Student: How does the starting design sit on its target, an SCP domain-containing protein from Sordariomycetes fungi?

Target sequence: MTPDQQKGLQVQNDGRKGKNLKPLEWDQKLCQEAQKWADHLAKDVGHMEHSKGDQRPNQGENLFWGWAQPGPYKDPYANAAHSWMNEASKYHGEKIGEGNFADFGHYTQCMWHSTTKVGMASATDKKGGVFVVGRYSPPGNWSGQKPY

Starting nanobody sequence: QVQLVESGGGSVQAGGSLRLSCAASGKTFSIFSMGWFRQAPGKEREGVAALIKVTDNTYYADSVKGRFTVSLDNAKNTVYLQMNSLKPEDTALYYCAASTGGSLNLFHPRSYEYWGQGTQVTVSA

Predicted complex (target, then binder):
Amino acid sequence: MTPDQQKGLQVQNDGRKGKNLKPLEWDQKLCQEAQKWADHLAKDVGHMEHSKGDQRPNQGENLFWGWAQPGPYKDPYANAAHSWMNEASKYHGEKIGEGNFADFGHYTQCMWHSTTKVGMASATDKKGGVFVVGRYSPPGNWSGQKPY
Amino acid sequence: QVQLVESGGGSVQAGGSLRLSCAASGKTFSIFSMGWFRQAPGKEREGVAALIKVTDNTYYADSVKGRFTVSLDNAKNTVYLQMNSLKPEDTALYYCAASTGGSLNLFHPRSYEYWGQGTQVTVSA
Repeated sequence: MTPDQQKGLQVQNDGRKGKNLKPLEWDQKLCQEAQKWADHLAKDVGHMEHSKGDQRPNQGENLFWGWAQPGPYKDPYANAAHSWMNEASKYHGEKIGEGNFADFGHYTQCMWHSTTKVGMASATDKKGGVFVVGRYSPPGNWSGQKPY
Repeated sequence: QVQLVESGGGSVQAGGSLRLSCAASGKTFSIFSMGWFRQAPGKEREGVAALIKVTDNTYYADSVKGRFTVSLDNAKNTVYLQMNSLKPEDTALYYCAASTGGSLNLFHPRSYEYWGQGTQVTVSA
């Protein structure tokens, strides 16, 4: 883990500790799969697009894109994790499938009680923006359930 | 929600300095990033400087790099823009903006949810 990746993990685990959840463990296989998707977004797609279920079997996925021309975008893992966790301010205890999922769905995946592992990767696109992909196992955000 | 109020604008001779302030109030704990924008008459609003609150990462447009400094006073929930070596081309209405997160182009207005009313900066030749 790089220092920025360590911060990205710690941001999520600090939030989990605040809700008495077990910390996520960093997983290199999830990082490798996240890297494939991040590379695809940066080279082939050019915008945020979730992978499909058959492209990430039994995994949850969070996405972030940051850009600060004339770059580079600093601390992308820490800032992605902070952005995902900052959705806590919009989460009011909804079950998945209720309320506006776009407002809090990154947060609820980070905080999913049965998720035990996370991997993160990033890729820089042609204009200098940075995609960050988070992969989570077991997946969270099950319809009709709460993260905690 | 978040409210933003700019101050510190005014008139100055070329080569002079001004310090703009942006006081944030309301649910300020929800702020992820803040930006300074400016709009000259007949031109589009453009990003000048940006700051990510929790990491204190700062960013500058090329046109102001080395002359402008953005900073944050967390205790006062206030962001500053120190503008040195001012030029007539810096004449504009300056806006403070804030975002609660999400995927961001830090210099694009669409990335920001909250805006101040603006403060005028006028730089004479």

Tutor: It uses all three binding loops. The structures and binding changes we discuss are computed, not measured in a laboratory. With each chain numbered sequentially, the nanobody's CDR3 runs along a target strand, where Leu104 and Leu106 pair with the backbone at the target's Trp65 and Trp67. In CDR1, Phe32 rests against the target's helical residues Asn79, His82 and Ser83. CDR2 reaches that helix and the target loop around Lys74, while the binder's Glu113 forms a salt bridge with target Lys90.

Student: What happens with isoleucine in place of the binder's Ser30 and valine in place of Ile52?

Tutor: The pair is predicted to bind worse, so the starting design remains the current lead. In CDR1, Ile30 keeps the backbone hydrogen bond to target Asn86 and adds contact with Ser89. In CDR2, the shorter Val52 hardly reaches target Tyr73 and Asn79, which isoleucine packs against. That lost packing is a plausible cause.

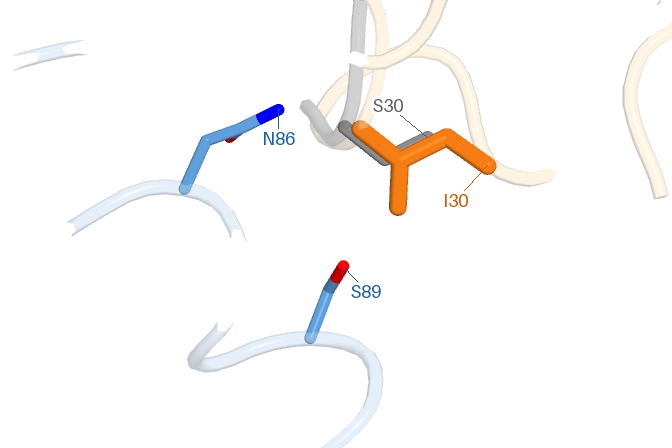
Isoleucine in place of Ser30 near target Asn86 and Ser89, with the old side chain gray, the new one orange and target residues blue. Each close-up shows one of several predicted models, with close polar atoms joined by dashes; a bond that most other predictions lack is treated as absent in the text.

Student: And in CDR3, glycine in place of Leu104 with tryptophan in place of Phe107?

Tutor: This step is expected to enhance affinity and becomes the current lead. Gly104 keeps the backbone bonds to target Trp65 and Trp67, which need no side chain. The larger ring of Trp107 lies against target Trp67 as well as Gln69, and the binder's Ser103 shifts its packing from target Trp65 to Phe64. Either replacement could be responsible.

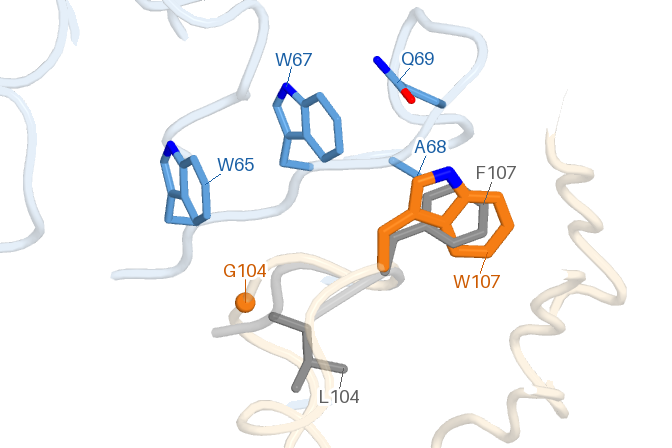
Glycine in place of Leu104 and tryptophan in place of Phe107, with target Trp65, Trp67, Ala68 and Gln69.

Student: What about tryptophan in place of Tyr59, with leucine in place of Gly104?

Tutor: That is predicted to be damaging. In CDR2, Tyr59 hydrogen-bonds to the backbone of target Lys74; tryptophan bonds to that of Pro72 instead and trades packing on Gln69 for Tyr73. Leu104 keeps the strand pairing, while Ser103 returns to target Trp65. We cannot divide the loss between the two.

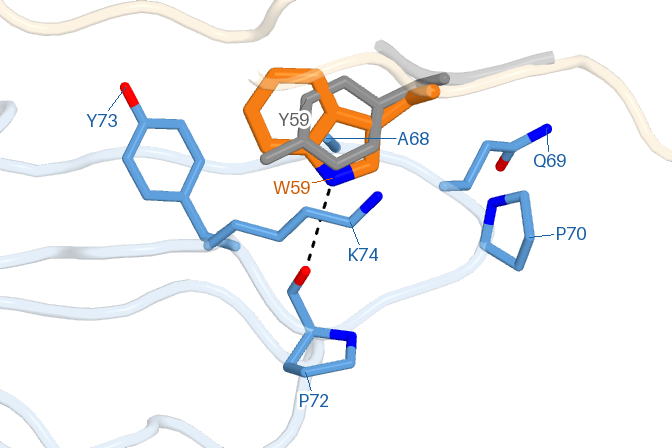
Tryptophan in place of Tyr59, beside the target's Ala68, Gln69, Pro72, Tyr73 and Lys74.

Student: Suppose we take arginine in place of Thr58 and threonine in place of Gly102.

Tutor: Predicted binding is far worse. Arg58 preserves the backbone bond to target Lys74. In CDR3, however, Thr102 loses glycine's backbone bond to target Ser83 and only grazes Ser83 and Lys90. A branched side chain may keep the loop from approaching the helix, though arginine could contribute too.

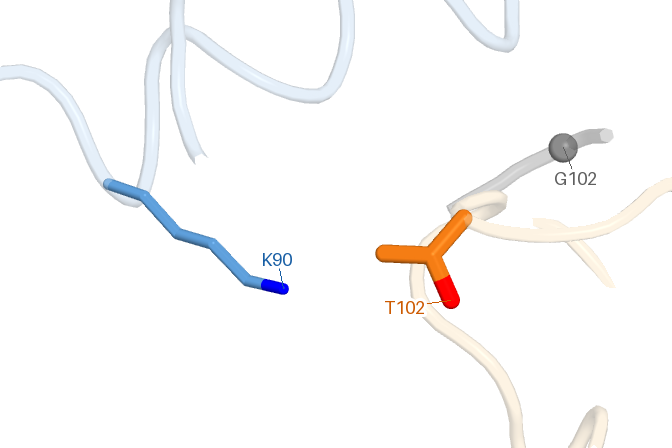
Threonine in place of Gly102 near target Lys90, with the old binder laid onto the new pose.

Student: How does arginine in place of Asp56 fare?

Tutor: It is predicted to be advantageous, and Arg56 joins Gly104 and Trp107 in the current lead. Neither residue at this CDR2 position makes lasting contact with the target, so contacts do not explain the gain. Reversing the charge might alter longer-range electrostatics or the loop's shape.

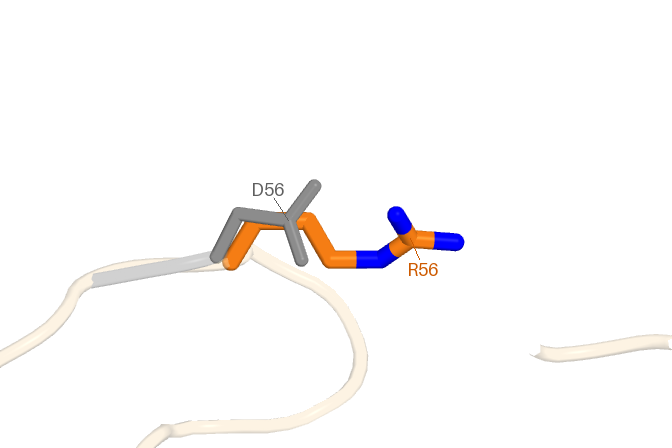
Arginine in place of Asp56, with no target residue close enough to be drawn.

Student: And isoleucine in place of Ser30 by itself?

Tutor: It is predicted to be tolerated, with essentially no change, and is not kept. The backbone bond to target Asn86 survives, and the extra packing on Ser89 brings no evident benefit. This points toward Val52 as the trouble in the opening step, although the current lead has changed since then.

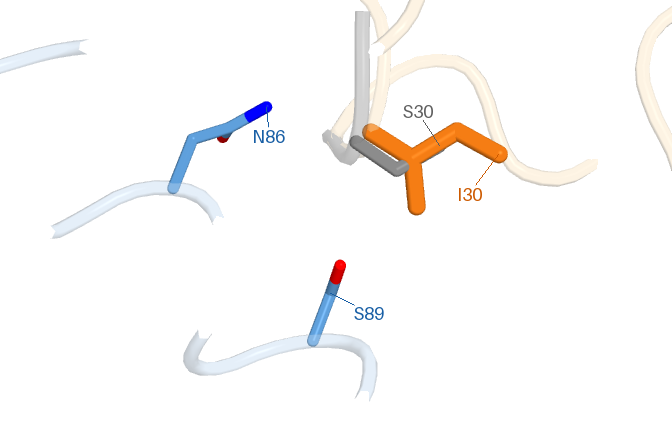
Isoleucine in place of Ser30, next to target Asn86 and Ser89.

Student: What of asparagine in place of Tyr59 and lysine in place of Gly102?

Tutor: Together they are expected to reduce affinity sharply. No reliable binding arrangement emerges, so the new contacts are unknown. Asparagine removes the ring that lies against target Ala68 and Lys74, and lysine puts a long, charged side chain where glycine approaches target Ser83. Either could upset the fit.

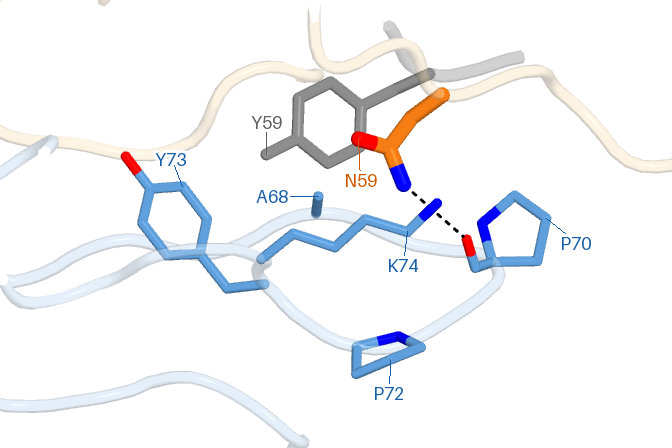
Asparagine in place of Tyr59, with target Ala68, Pro70, Pro72, Tyr73 and Lys74.

Student: In CDR3, what comes of leucine in place of Ser103 and methionine in place of Asn105?

Tutor: The design is predicted to bind much worse, and its position on the target becomes uncertain. Ser103 normally sits against target Met48 and Phe64 and hydrogen-bonds to the backbone of Trp65, while Asn105 rests on Trp67. Hydrophobic neighbors might seem to invite these replacements, but leucine has no hydroxyl for that bond and may be too bulky.

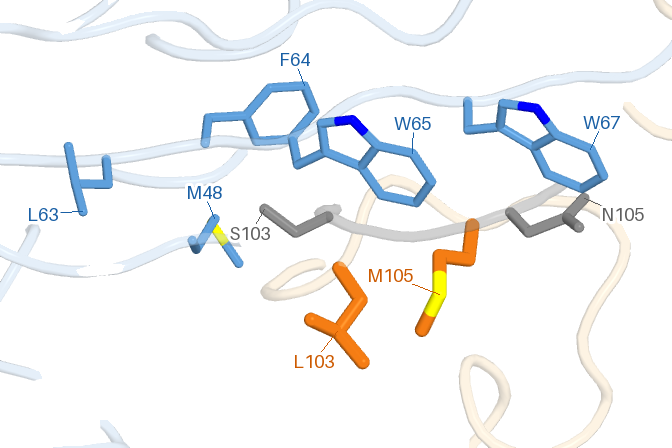
Leucine in place of Ser103 and methionine in place of Asn105, with target Met48, Leu63, Phe64, Trp65 and Trp67.

Student: How about aspartate in place of Asn57, with leucine in place of Gly104?

Tutor: This step is predicted to be severely damaging. In CDR2, Asp57 keeps the packing on target Lys74 and the bond to Asn79, but loses the bond to Asp75 and brings a like charge near it. Leu104 retains its backbone bonds, and Ser103 gains contact with target Trp65. Charge repulsion is one possibility, but this pairing cannot separate it from the effect of leucine.

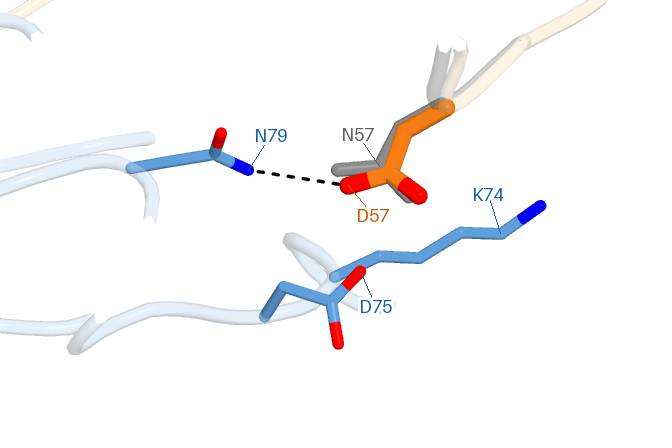
Aspartate in place of Asn57, near target Lys74, Asp75 and Asn79.

Student: And tryptophan in place of Val54, with glutamate in place of Tyr59?

Tutor: Expected affinity falls steeply. Trp54, in CDR2, touches target His82 just as valine does, finding no new partner for its bulk. Glu59 makes a salt bridge with target Lys74 but loses tyrosine's bond to that residue's backbone, and the binder's Asn57 no longer packs there. A new salt bridge does not guarantee a better design.

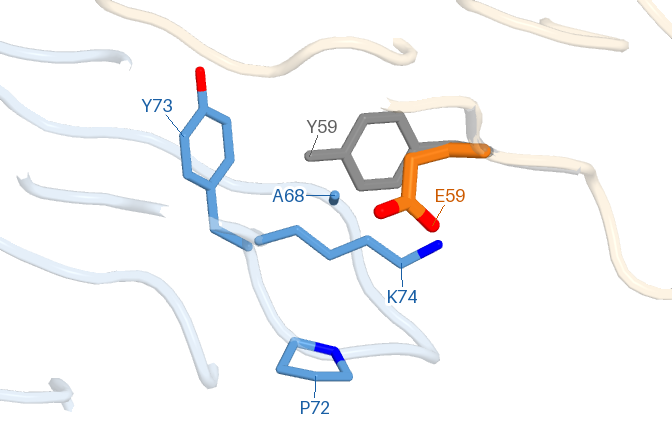
Glutamate in place of Tyr59, with target Ala68, Pro72, Tyr73 and Lys74.

Student: What does arginine in place of Gly104 do alone?

Tutor: It is predicted to bind worse. The backbone bonds to target Trp65 and Trp67 persist, and Ser103 gains packing on Trp65, but the arginine side chain finds no partner. The contacts show no obvious loss; perhaps glycine's small size or flexibility lets the loop settle more comfortably.

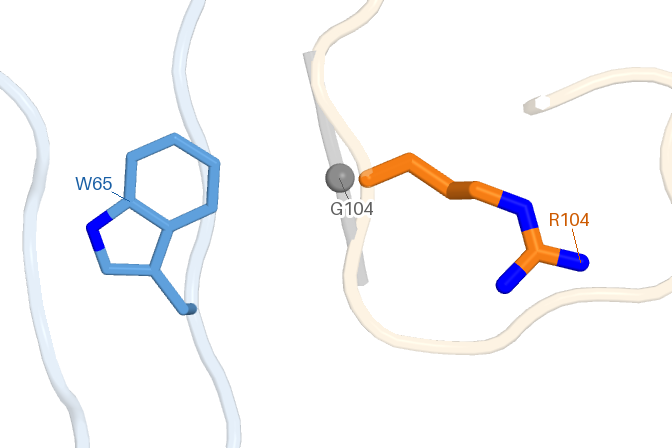
Arginine in place of Gly104, beside target Trp65.

Student: And threonine in place of Ser103?

Tutor: That replacement is expected to reduce affinity. Threonine keeps the packing on target Met48 and Phe64 and the bond to the backbone of Trp65, so the contacts give no explanation. I infer that space is tight even for an extra methyl group, which would also fit the leucine result.

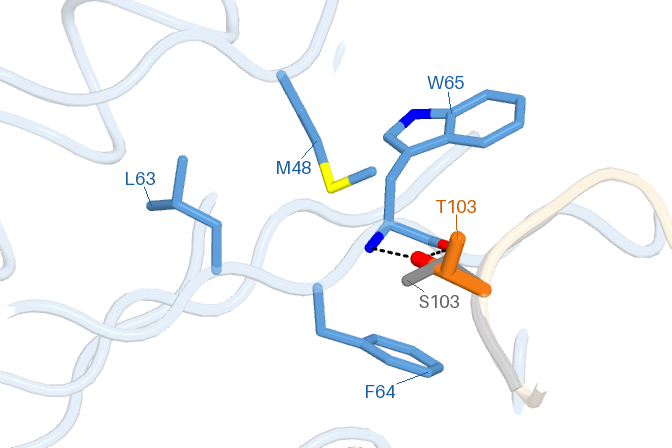
Threonine in place of Ser103, among target Met48, Leu63, Phe64 and Trp65.

Student: What follows from aspartate in place of Asn105 and phenylalanine in place of Trp107?

Tutor: Predicted binding is about the same, and the current lead stands. Asp105 rests on target Trp67 as asparagine does. In the current lead, Trp107 packs against target Trp67 and Ala68 and bonds to the backbone of Ala68 and Gln69; phenylalanine merely brushes Gln69, while the binder's Leu106 gains contact with Ala68. Tryptophan's contacts may be dispensable, or other changes may offset their loss.

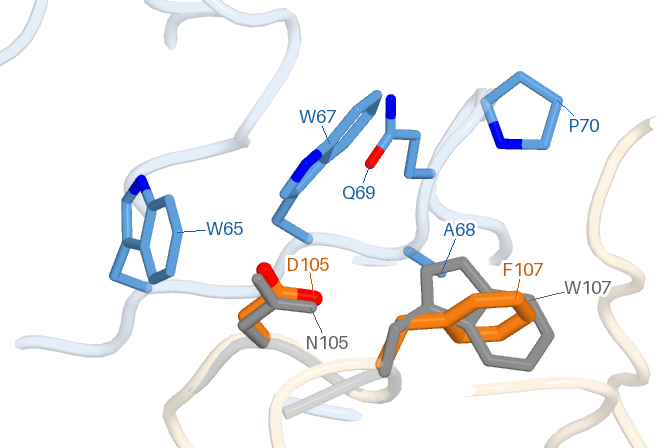
Aspartate in place of Asn105 and phenylalanine in place of Trp107, with target Trp65, Trp67, Ala68, Gln69 and Pro70.

Student: What about leucine in place of Gly104 with nothing else changed?

Tutor: It is predicted to be strongly damaging, although the backbone bonds to target Trp65 and Trp67 remain and no lost contact accounts for it. This isolates glycine's advantage over the starting leucine. It also means leucine could explain the losses in the earlier pairings with Trp59 and Asp57.

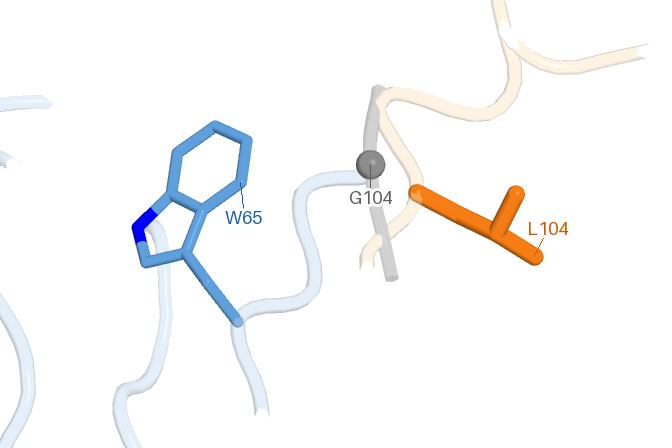
Leucine in place of Gly104, beside target Trp65.

Student: Consider phenylalanine in place of Tyr59 and valine in place of Asn105.

Tutor: That design is predicted to bind far worse. Phe59 still lies against target Ala68 and Lys74 but lacks the hydroxyl that bonds to the Lys74 backbone. Val105 touches target Trp65 as well as Trp67, and Trp107 adds packing on Gln69. The missing bond may matter, or valine may suit this site poorly.

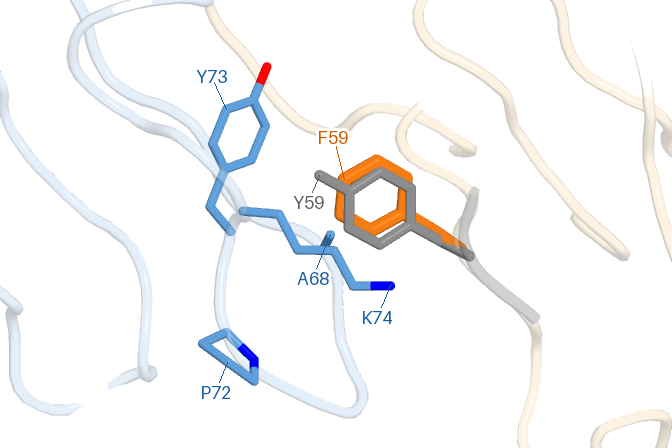
Phenylalanine in place of Tyr59, with target Ala68, Pro72, Tyr73 and Lys74.

Student: In CDR1, how does asparagine in place of Phe32 fare?

Tutor: It is expected to reduce affinity greatly, leaving no dependable placement on the target. Phenylalanine spreads across target Asn79, His82 and Ser83. Although those residues are polar, a small polar side chain probably cannot cover the helix surface as the broad ring does.

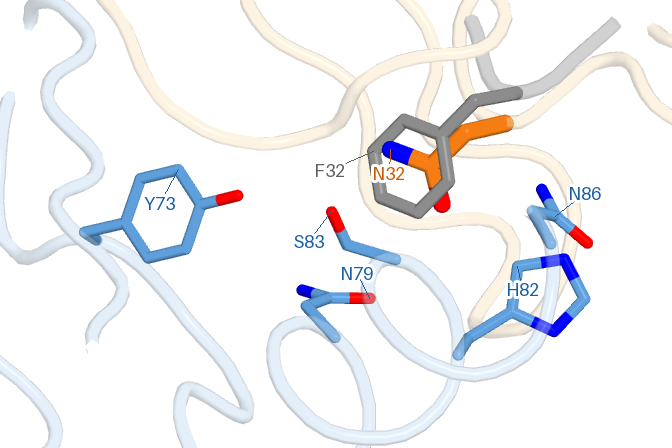
Asparagine in place of Phe32, with target Tyr73, Asn79, His82, Ser83 and Asn86.

Student: And alanine in place of Val54, with aspartate in place of Asn57?

Tutor: The pair is predicted to bind better and becomes the current lead. Ala54 still touches target His82. Asp57 keeps the bond to target Asn79 and the packing on Lys74, and now lies against Asp75 without bonding to it, despite their like charges. Alanine may ease the fit, or the positive Lys74 may accommodate aspartate, but neither replacement can take the credit alone.

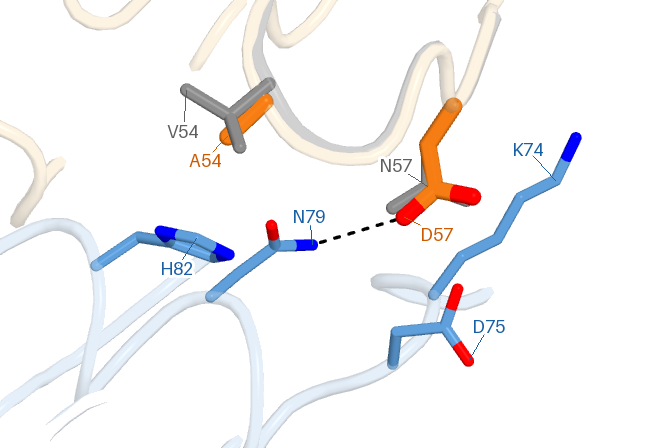
Alanine in place of Val54 and aspartate in place of Asn57, with target Lys74, Asp75, Asn79 and His82.

Student: What happens with valine in place of Gly104?

Tutor: It is predicted to be damaging, so glycine stays. The backbone bonds to target Trp65 and Trp67 hold, while Ser103 shifts from target Phe64 to Trp65. Leucine alone does harm without that shift, so a simpler inference is that a side chain here crowds or strains the loop.

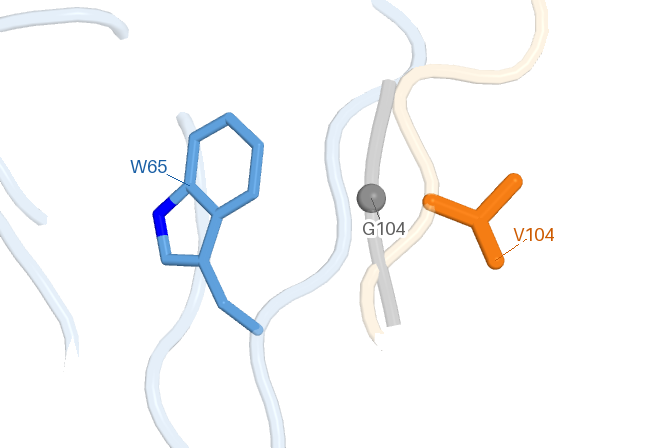
Valine in place of Gly104, beside target Trp65.

Student: Which design comes out best overall?

Tutor: The one carrying Ala54, Arg56, Asp57, Gly104 and Trp107. It is predicted to bind far better than the start, with a confidently modelled interface.

Final sequence: QVQLVESGGGSVQAGGSLRLSCAASGKTFSIFSMGWFRQAPGKEREGVAALIKATRDTYYADSVKGRFTVSLDNAKNTVYLQMNSLKPEDTALYYCAASTGGSGNLWHPRSYEYWGQGTQVTVSA

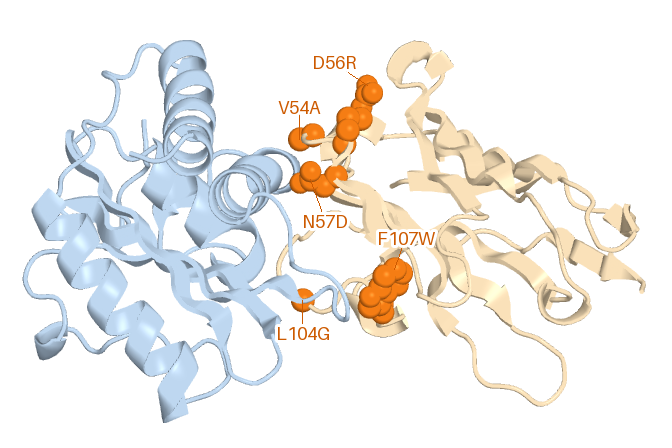
The whole final complex, with the target pale blue, the binder pale orange and side chains that differ from the start as orange spheres.

Student: So what does this target want from a binder?

Tutor: The predictions favor a CDR3 that pairs its backbone with the target's Trp65 and Trp67 through binder positions 104 and 106, with glycine at 104 and a small serine at 103. Against the target helix, they favor the aromatic Phe32, and probably Gly102 and the full reach of Ile52. At the target's Lys74 loop they appear to favor Tyr59, offering both a ring and a hydroxyl, though positions 52, 59 and 102 change only in pairs.

Arginine is preferred to aspartate at binder position 56 despite making no steady contact, and Ala54 with Asp57 is favored as a combination. There seems to be more freedom at 30, and at 107 when aspartate occupies 105. The predictions argue against added bulk at 103 and 104, against losing the ring at 32 and, less certainly, against hydrophobic residues at 105.